Researcher: This site mixes leucines and isoleucines, which offer nonpolar surface, with lysine, arginine, glutamate and asparagine, which need water or a polar partner. How does a binder cover the first kind while satisfying the second? The target is a PDZ domain-containing protein from Oceanobacillus, and the binder is a nanobody, with each chain numbered sequentially rather than by an antibody scheme.

Target: MGIVHSSAKGNIGTEVLQVKESSTADTAEIKPNDIILEMDGDKITGYEAFELTLNKRAVHSYVHLIILRKNKRISVNCMVDNYPETY

Starting nanobody: QVQLVQSGGGLVQAGGSLRLSCAASVRDFEFVSFGWYRQAPGKQRELVADINPLGSTDYADSGKGRFTISRDNAKNTVYLQMNRLKPEDTAVYYCHAEDMLGPPSDAWGQGTQVTVSS

Here is the predicted structure of the unmutated complex.
């Protein structure tokens, strides 16, 4: 997916810190400071919840994300990348 | 379903203060965004303040510096503290909730009258 992220305050999602250029997250228009709240109906409480939920998904499949951007609810679909190295 | 019950309105002199409350019946209160709106007679409903799940706030110019929105996740309640009230603040005030999880859904409180006398 190509994001660097960390748990947001109060177990309310995971905050996007960086988006790798030309990643599937970049293509889906995910931005720094977005808070990811839900993946395919699963509530995201933080960093670990995001990683555990993402690990259940097949490479090249799409996940539906609900994102908090400033004070707006935003819905995106993002393709799951292949991460052959540190994962 | 989200259900919202408001309280705290009434009549107050110009320069006074009021605190509005909005109690929410919802499963994941901490993942709900809230706003306060107002509607004066003959006018359209307008946003006064909103607050997201992380506690980040935004204010309309009309109340900026005088109004404070806050949330208490332990009590499932959202507040609007209104200070230095003016006659032009007279309106029916509504709380609004938008559930950030699941299919898009929102709810409105029943409204509470705020009347500011000169």
């Amino acid at each position: 997916m190509g994001i660097v992220h960390s748990s947001a305050k109060g177990n309310i999602g995971t905050e996007v810190l960086q988006v790798k250029e030309s990643s599937t997250a970049d293509t889906a228009e995910i931005k720094p400071n977005d808070i990811i709240l839900e993946m395919d109906g699963d509530k995201i409480t933080g960093y670990e919840a995001f990683e555990l939920t993402l690990n259940k998904r097949a490479v090249h499949s799409y996940v539906h994300l609900i994102i908090l951007r400033k004070n707006k609810r935003i819905s995106v679909n993002c393709m799951v990348d292949n991460y052959p190295e540190t994962y | 379903q989200v259900q919202l019950v408001q309280s705290g309105g009434g009549l107050v002199q110009a320069g006074g203060s009021l605190r509005l409350s909005c109690a929410a019946s919802v499963r994941d209160f901490e993942f709900v965004s809230f706003g306060w709106y107002r509607q004066a007679p003959g006018k359209q409903r307008e946003l006064v303040a909103d607050i997201n799940p992380l506690g980040s706030t935004d204010y309309a110019d009309s109340g900026k510096g005088r109004f404070t929105i806050s949330r208490d996740n332990a009590k499932n309640t959202v507040y609007l503290q209104m200070n230095r009230l003016k006659p032009e603040d007279t309106a029916v005030y509504y709380c609004h909730a938008e559930d950030m999880l699941g299919p898009p859904s929102d709810a409105w409180g029943q409204g509470t009258q705020v009347t500011v006398s000169s």

Modeller: All three of the nanobody's binding loops, CDR1, CDR2 and CDR3, meet that surface. The structures and the effects on binding are computed, not measured. Each trial is made on the current lead and compared with it, beginning with the starting nanobody.

Researcher: What happens with glutamate 98 to serine, in CDR3?

Modeller: It is predicted to weaken binding greatly. Glu98 lies against the target's Arg73, whereas the serine variant has no reliable pose. Serine is shorter and uncharged, so it may remove a useful negative charge beside the arginine, or support for the loop.

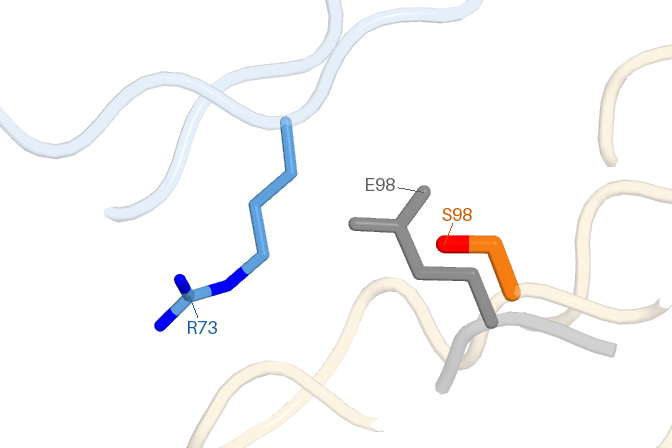
Glutamate 98 to serine near Arg73, with the old side chain gray, the new one orange and target residues blue. In every panel, a dashed line is a polar contact in that particular model; a bond that most other predictions lack is treated as absent in the text.

Researcher: And asparagine 52 to glutamine, in CDR2?

Modeller: A large weakening of binding is predicted. Asn52 rests on the target's Leu68 and Asn71, and hydrogen-bonds to Asn71 and the Lys70 backbone. The variant cannot be placed with confidence. Glutamine keeps the amide but adds a carbon, which probably carries it past those partners.

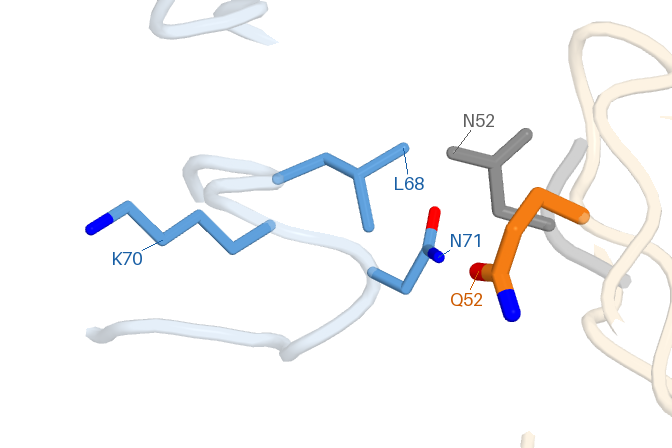
Asparagine 52 to glutamine, with target Leu68, Lys70 and Asn71.

Researcher: How about serine 56 to threonine, in the same loop?

Modeller: Predicted binding is essentially unchanged, and the lead keeps serine. Both side chains only graze the target's Asn71, so the added methyl group seems to have little to act on.

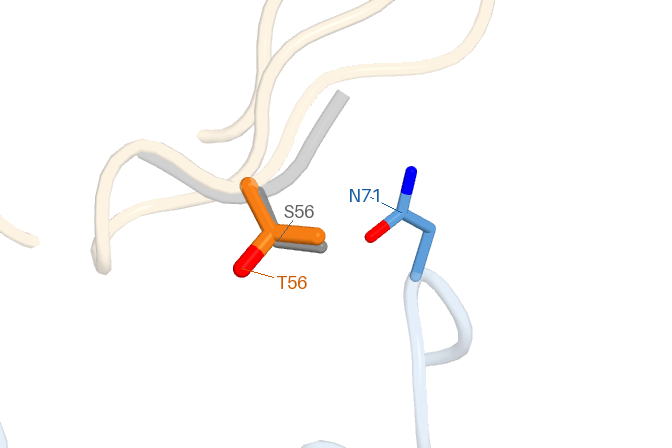
Serine 56 to threonine beside target Asn71.

Researcher: What does leucine 101 to phenylalanine do in CDR3?

Modeller: That substitution is predicted to weaken binding sharply. Leu101 nestles against the target's Leu37 and Lys43, and with phenylalanine no dependable pose emerges. Both are hydrophobic, so the likely difficulty is fitting a larger, flat ring there.

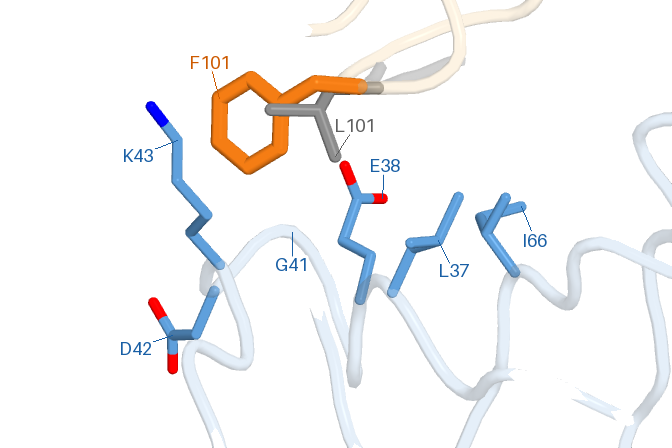
Leucine 101 to phenylalanine among target Leu37, Glu38, Lys43 and Ile66.

Researcher: Back in CDR2, what about leucine 54 to glutamate?

Modeller: The prediction is much weaker binding. Leu54 covers a nonpolar patch made by the target's Ile12, Ile35 and Leu68. The variant's placement is uncertain, but a carboxylate there would presumably give up water without finding a partner.

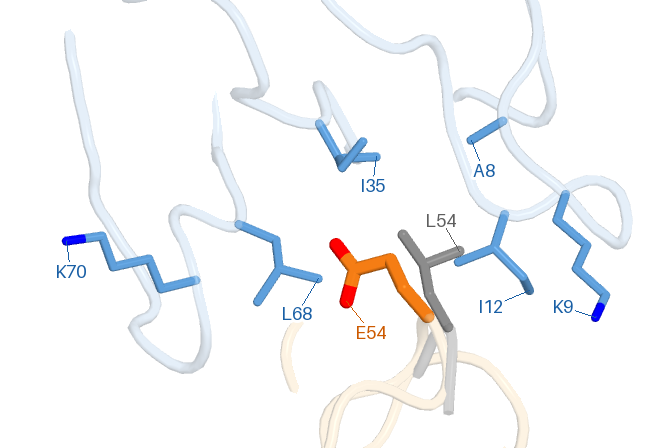
Leucine 54 to glutamate, overlaid on the earlier design's pose, with target Ile12, Ile35 and Leu68.

Researcher: Suppose leucine 54 to isoleucine comes with proline 103 to glutamine, in CDR3.

Modeller: Together they are predicted to weaken binding greatly. Leu54 occupies that patch and Pro103 only brushes the target's Arg73, while the variant has no trustworthy pose. Isoleucine branches closer to the backbone, and losing proline loosens a loop. Either could be responsible.

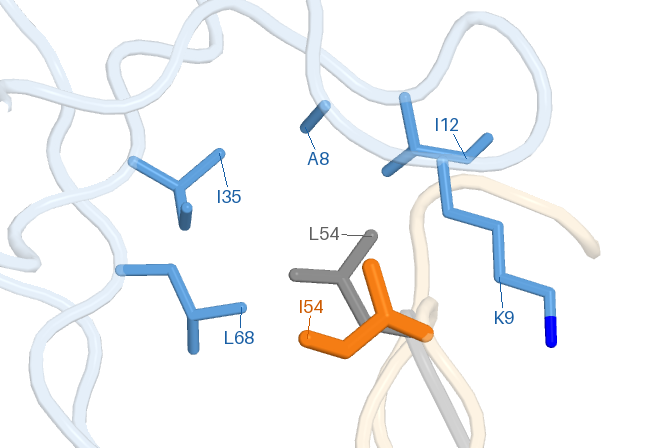
Leucine 54 to isoleucine, overlaid on the earlier design's pose, with target Ile12, Ile35 and Leu68.

Researcher: What about glutamate 30 to aspartate in CDR1, with aspartate 99 to glutamine in CDR3?

Modeller: This pair is predicted to strengthen binding and becomes the current lead. Glu30 leans on the target's Ile12, which the shorter Asp30 hardly reaches. Residue 99 loses its charge and skims the target's Arg73 both before and after. These contacts do not explain the gain, and neither substitution can be credited alone.

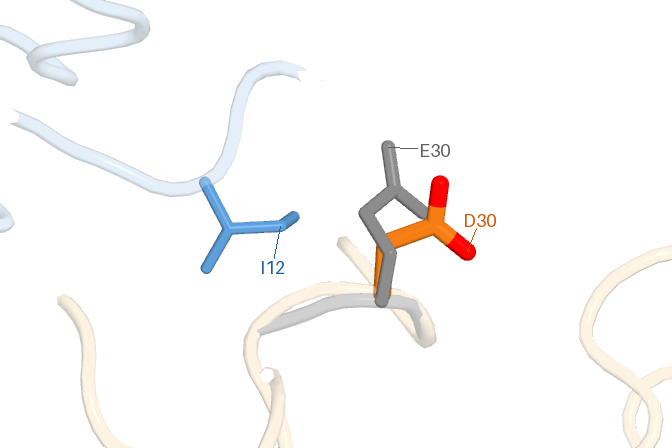
Glutamate 30 to aspartate beside target Ile12.

Researcher: And then aspartate 30 to leucine?

Modeller: No real change in binding is predicted, so Asp30 stays. Leucine might seem a natural partner for the target's Ile12, but its contact is as marginal as aspartate's. The negative charge appears dispensable here.

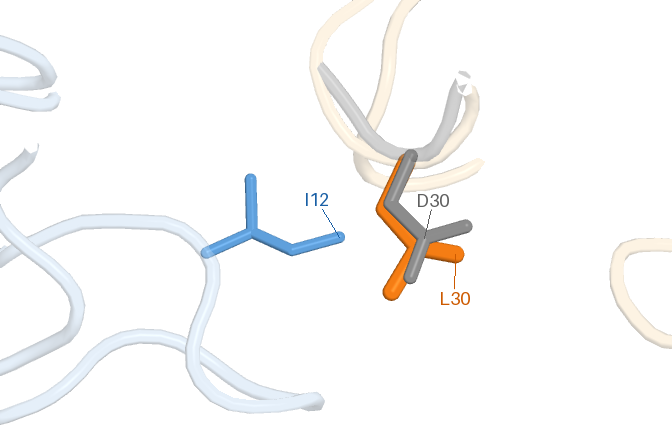
Aspartate 30 to leucine beside target Ile12.

Researcher: How does aspartate 50 to methionine fare in CDR2?

Modeller: It is predicted to strengthen binding, and Met50 joins the lead. Asp50 both touches and hydrogen-bonds to the target's Asn71, while methionine keeps only the packing. The binder's Asn52 also stops packing against Asn71 but retains its hydrogen bonds. Perhaps one hydrogen bond does not repay the cost of partly burying a charge.

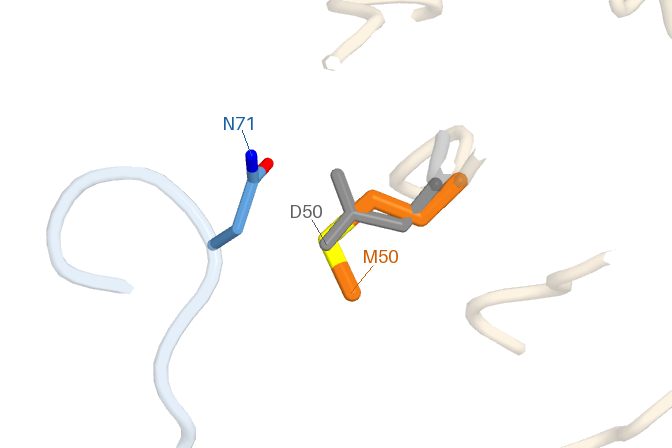
Aspartate 50 to methionine beside target Asn71.

Researcher: What comes of phenylalanine 31 to tyrosine, in CDR1?

Modeller: Stronger binding is predicted, and the current lead takes on Tyr31. The ring still lies against the target's Ile12, Leu37 and Lys43, and the residue now hydrogen-bonds to the backbone of target Ile44. The added hydroxyl plausibly supplies a polar anchor at no cost in packing.

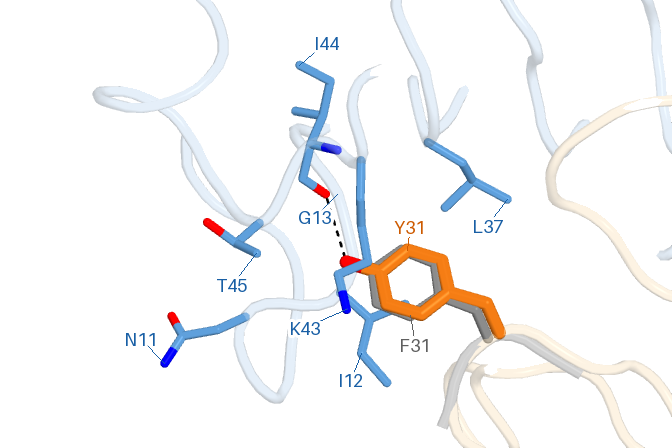
Phenylalanine 31 to tyrosine with target Ile12, Leu37, Lys43 and Ile44.

Researcher: And glycine 102 to leucine, in CDR3?

Modeller: It is predicted to weaken binding, so glycine stays. The Gly102 backbone hydrogen-bonds to the target's Glu38 and Arg73. Leucine keeps the Glu38 bond and reaches target Ile66, but loses the Arg73 bond.

Other binder contacts shift too. Glu98 gains a salt bridge and Gln99 a backbone hydrogen bond to Arg73, and Met100 meets target Leu68. Meanwhile Pro104 leaves Arg73, and Asn52 loses its bond to target Asn71. A side chain here seems to force a rearrangement that costs more than the new contacts return.

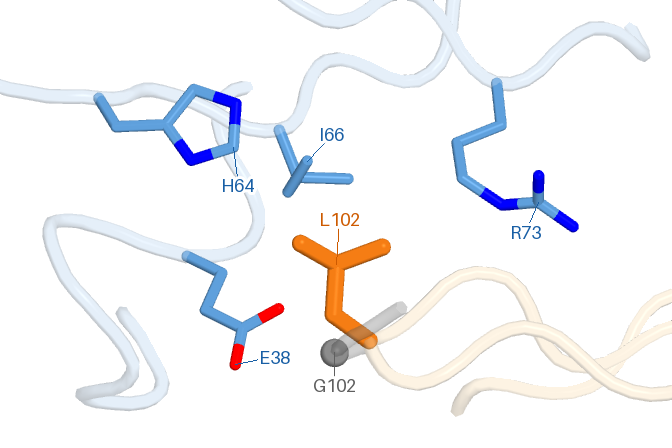
Glycine 102 to leucine with target Glu38, His64, Ile66 and Arg73.

Researcher: What about leucine 101 to tyrosine?

Modeller: Binding is predicted to weaken greatly. Leucine's fit against the target's Leu37 and Lys43 gives way to an uncertain pose. With phenylalanine behaving alike, this position appears unsuited to an aromatic ring, with or without a hydroxyl.

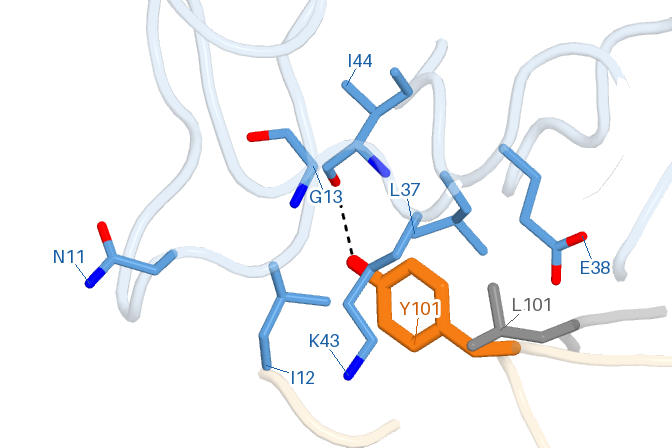
Leucine 101 to tyrosine among target Ile12, Leu37, Glu38 and Lys43.

Researcher: How does asparagine 52 to alanine turn out?

Modeller: The substitution is predicted to weaken binding severely. Alanine touches the target's Asn71 but loses the hydrogen bonds to Asn71 and the Lys70 backbone, along with the Leu68 contact. The binder's Tyr31 gains a bond to the backbone of target Asn11, evidently too little to compensate. Taken with glutamine, this suggests position 52 needs both the amide and asparagine's reach.

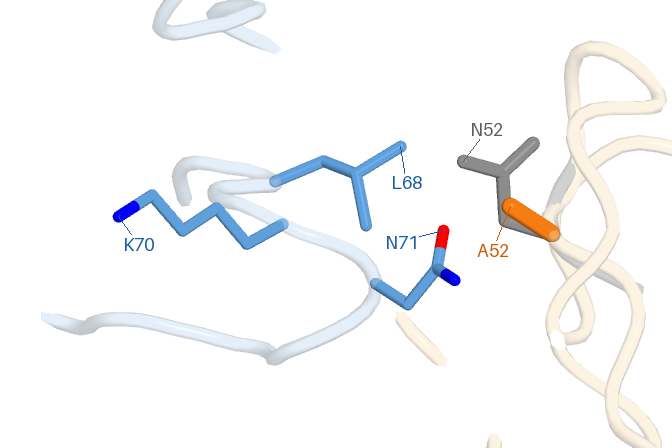
Asparagine 52 to alanine with target Leu68, Lys70 and Asn71.

Researcher: And proline 103 to threonine?

Modeller: A steep weakening of binding is predicted. Pro103 has only a glancing contact with the target's Arg73, yet the variant finds no convincing pose. Contacts do not account for that, though proline may hold CDR3 in shape. It is also a reason not to blame isoleucine 54 for the earlier paired result.

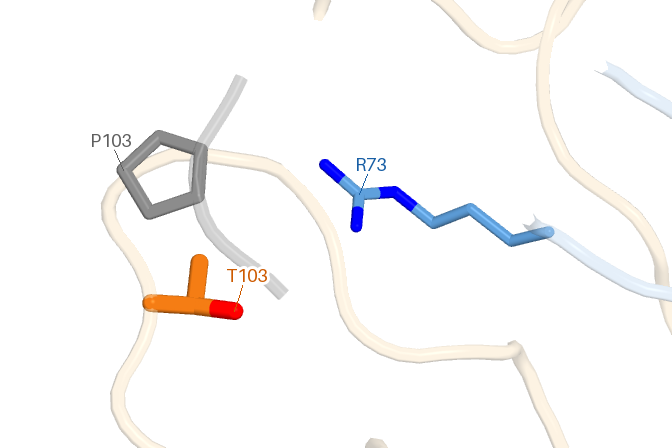
Proline 103 to threonine, overlaid on the earlier design's pose, beside target Arg73.

Researcher: What if asparagine 52 to histidine accompanies glycine 102 to alanine?

Modeller: The combination is predicted to weaken binding greatly. His52 rests on the target's Asn71 without asparagine's two hydrogen bonds or its Leu68 contact. Ala102 keeps the backbone bond to target Glu38 but loses the one to Arg73. Elsewhere in the binder, Ser56 gains a hydrogen bond to Asn71, Met50 comes off Asn71, and Met100 reaches Leu68. Both substituted positions lose bonds, so their shares cannot be separated.

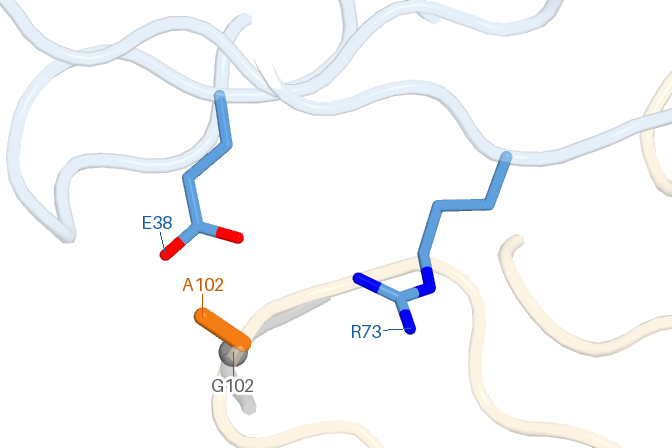
Glycine 102 to alanine with target Glu38 and Arg73.

Researcher: What does tyrosine 31 to leucine do?

Modeller: Much weaker binding is predicted. Tyr31 spans the target's Ile12, Leu37 and Lys43 and bonds to the Ile44 backbone, whereas the leucine variant's pose is unresolved. Phenylalanine manages without the hydroxyl, so the larger loss is probably the broad ring.

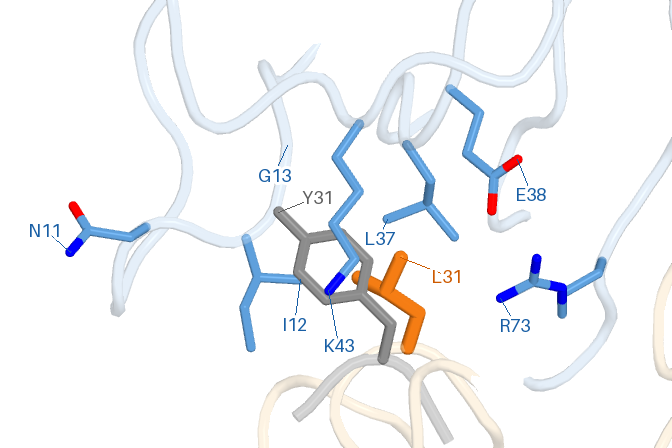
Tyrosine 31 to leucine among target Ile12, Leu37 and Lys43.

Researcher: How about proline 53 to serine in CDR2, with proline 104 to serine in CDR3?

Modeller: These are predicted to weaken binding substantially. Pro53 sits on the target's Leu68 and Pro104 on its Arg73, and the variant has no reliable placement. Serine offers less nonpolar surface and more backbone freedom, which could matter at either position or both.

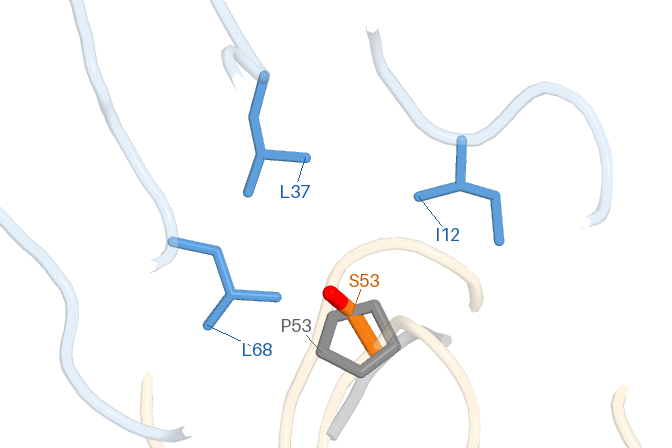
Proline 53 to serine, overlaid on the earlier design's pose, with target Ile12, Leu37 and Leu68.

Researcher: And methionine 100 to glutamine with proline 103 to glutamine, both in CDR3?

Modeller: Binding is predicted to weaken sharply. Met100 lies against the target's Leu37 and Arg73 and bonds to Arg73 through its backbone, while Pro103 is at the fringe. The variant's pose is doubtful. A polar amide may suit Leu37 poorly, but replacing Pro103 with threonine is very costly by itself, so methionine's share is unknown.

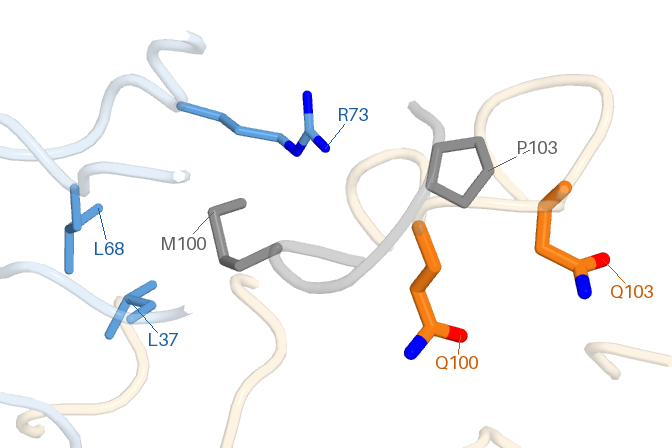
Methionine 100 to glutamine and proline 103 to glutamine, overlaid on the earlier design's pose, with target Leu37, Leu68 and Arg73.

Researcher: What about tyrosine 31 to arginine?

Modeller: It is predicted to weaken binding greatly. Tyrosine's packing and its bond to the target's Ile44 backbone give way to no credible pose. Arginine can donate hydrogen bonds, but it lacks the ring and would put positive charge near target Lys43 and two nonpolar residues, a likely mismatch.

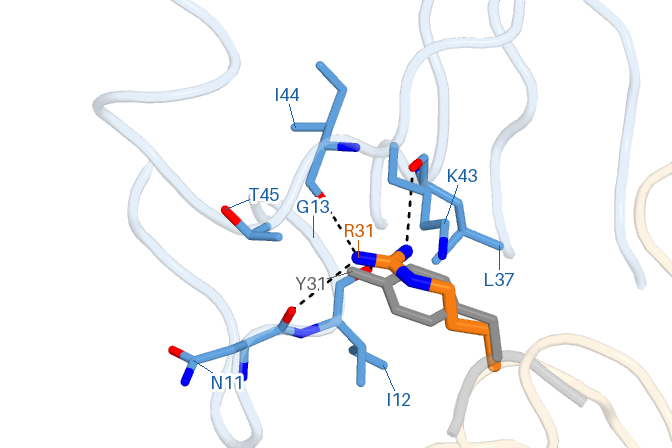
Tyrosine 31 to arginine with target Ile12, Leu37, Lys43 and Ile44.

Researcher: Which design comes out best overall?

Modeller: The one carrying glutamate 30 to aspartate, phenylalanine 31 to tyrosine, aspartate 50 to methionine and aspartate 99 to glutamine. It is predicted to bind far more strongly than the starting nanobody, and its interface is modelled with confidence.

Final nanobody: QVQLVQSGGGLVQAGGSLRLSCAASVRDFDYVSFGWYRQAPGKQRELVAMINPLGSTDYADSGKGRFTISRDNAKNTVYLQMNRLKPEDTAVYYCHAEQMLGPPSDAWGQGTQVTVSS

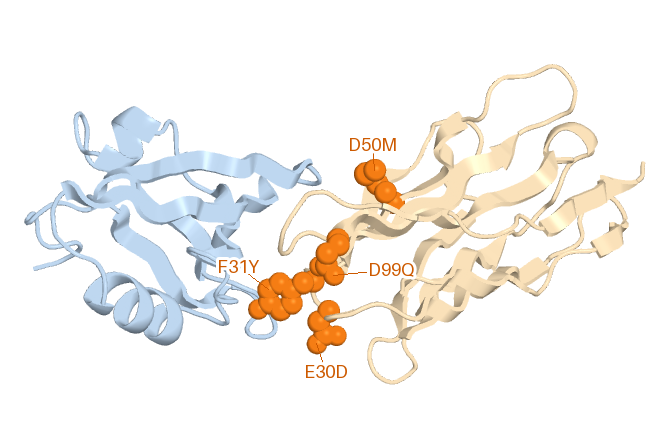
The whole final complex, with the target pale blue, the binder pale orange and side chains that differ from the start as orange spheres.

Researcher: So what does this target want from a binder?

Modeller: The predictions favor closely fitted cover for its nonpolar residues. That means an aromatic ring at binder position 31 over target Ile12 and Leu37, preferably tyrosine to reach the Ile44 backbone. It also means leucine at 101 against Leu37 and Lys43, and a nonpolar side chain such as leucine at 54 over Ile12 and Ile35.

Around the target's Lys70 and Asn71, they favor asparagine at 52 for hydrogen bonding and methionine over aspartate at 50. Near target Glu38 and Arg73, they favor Gly102 for its backbone bonds, with Pro103 and Glu98 retained, although Glu98 is not among the final model's main contacts. The binder's Pro53, Met100 and Pro104 also form part of the interface but are changed only in pairs, and its Asp28 makes an untested salt bridge to target Lys43. Positions 30 and 56 tolerate the alternatives tried.

The predictions argue against rings at 101, glutamate at 54, leucine or arginine at 31, resizing 52, adding a side chain at 102 and replacing the proline at 103.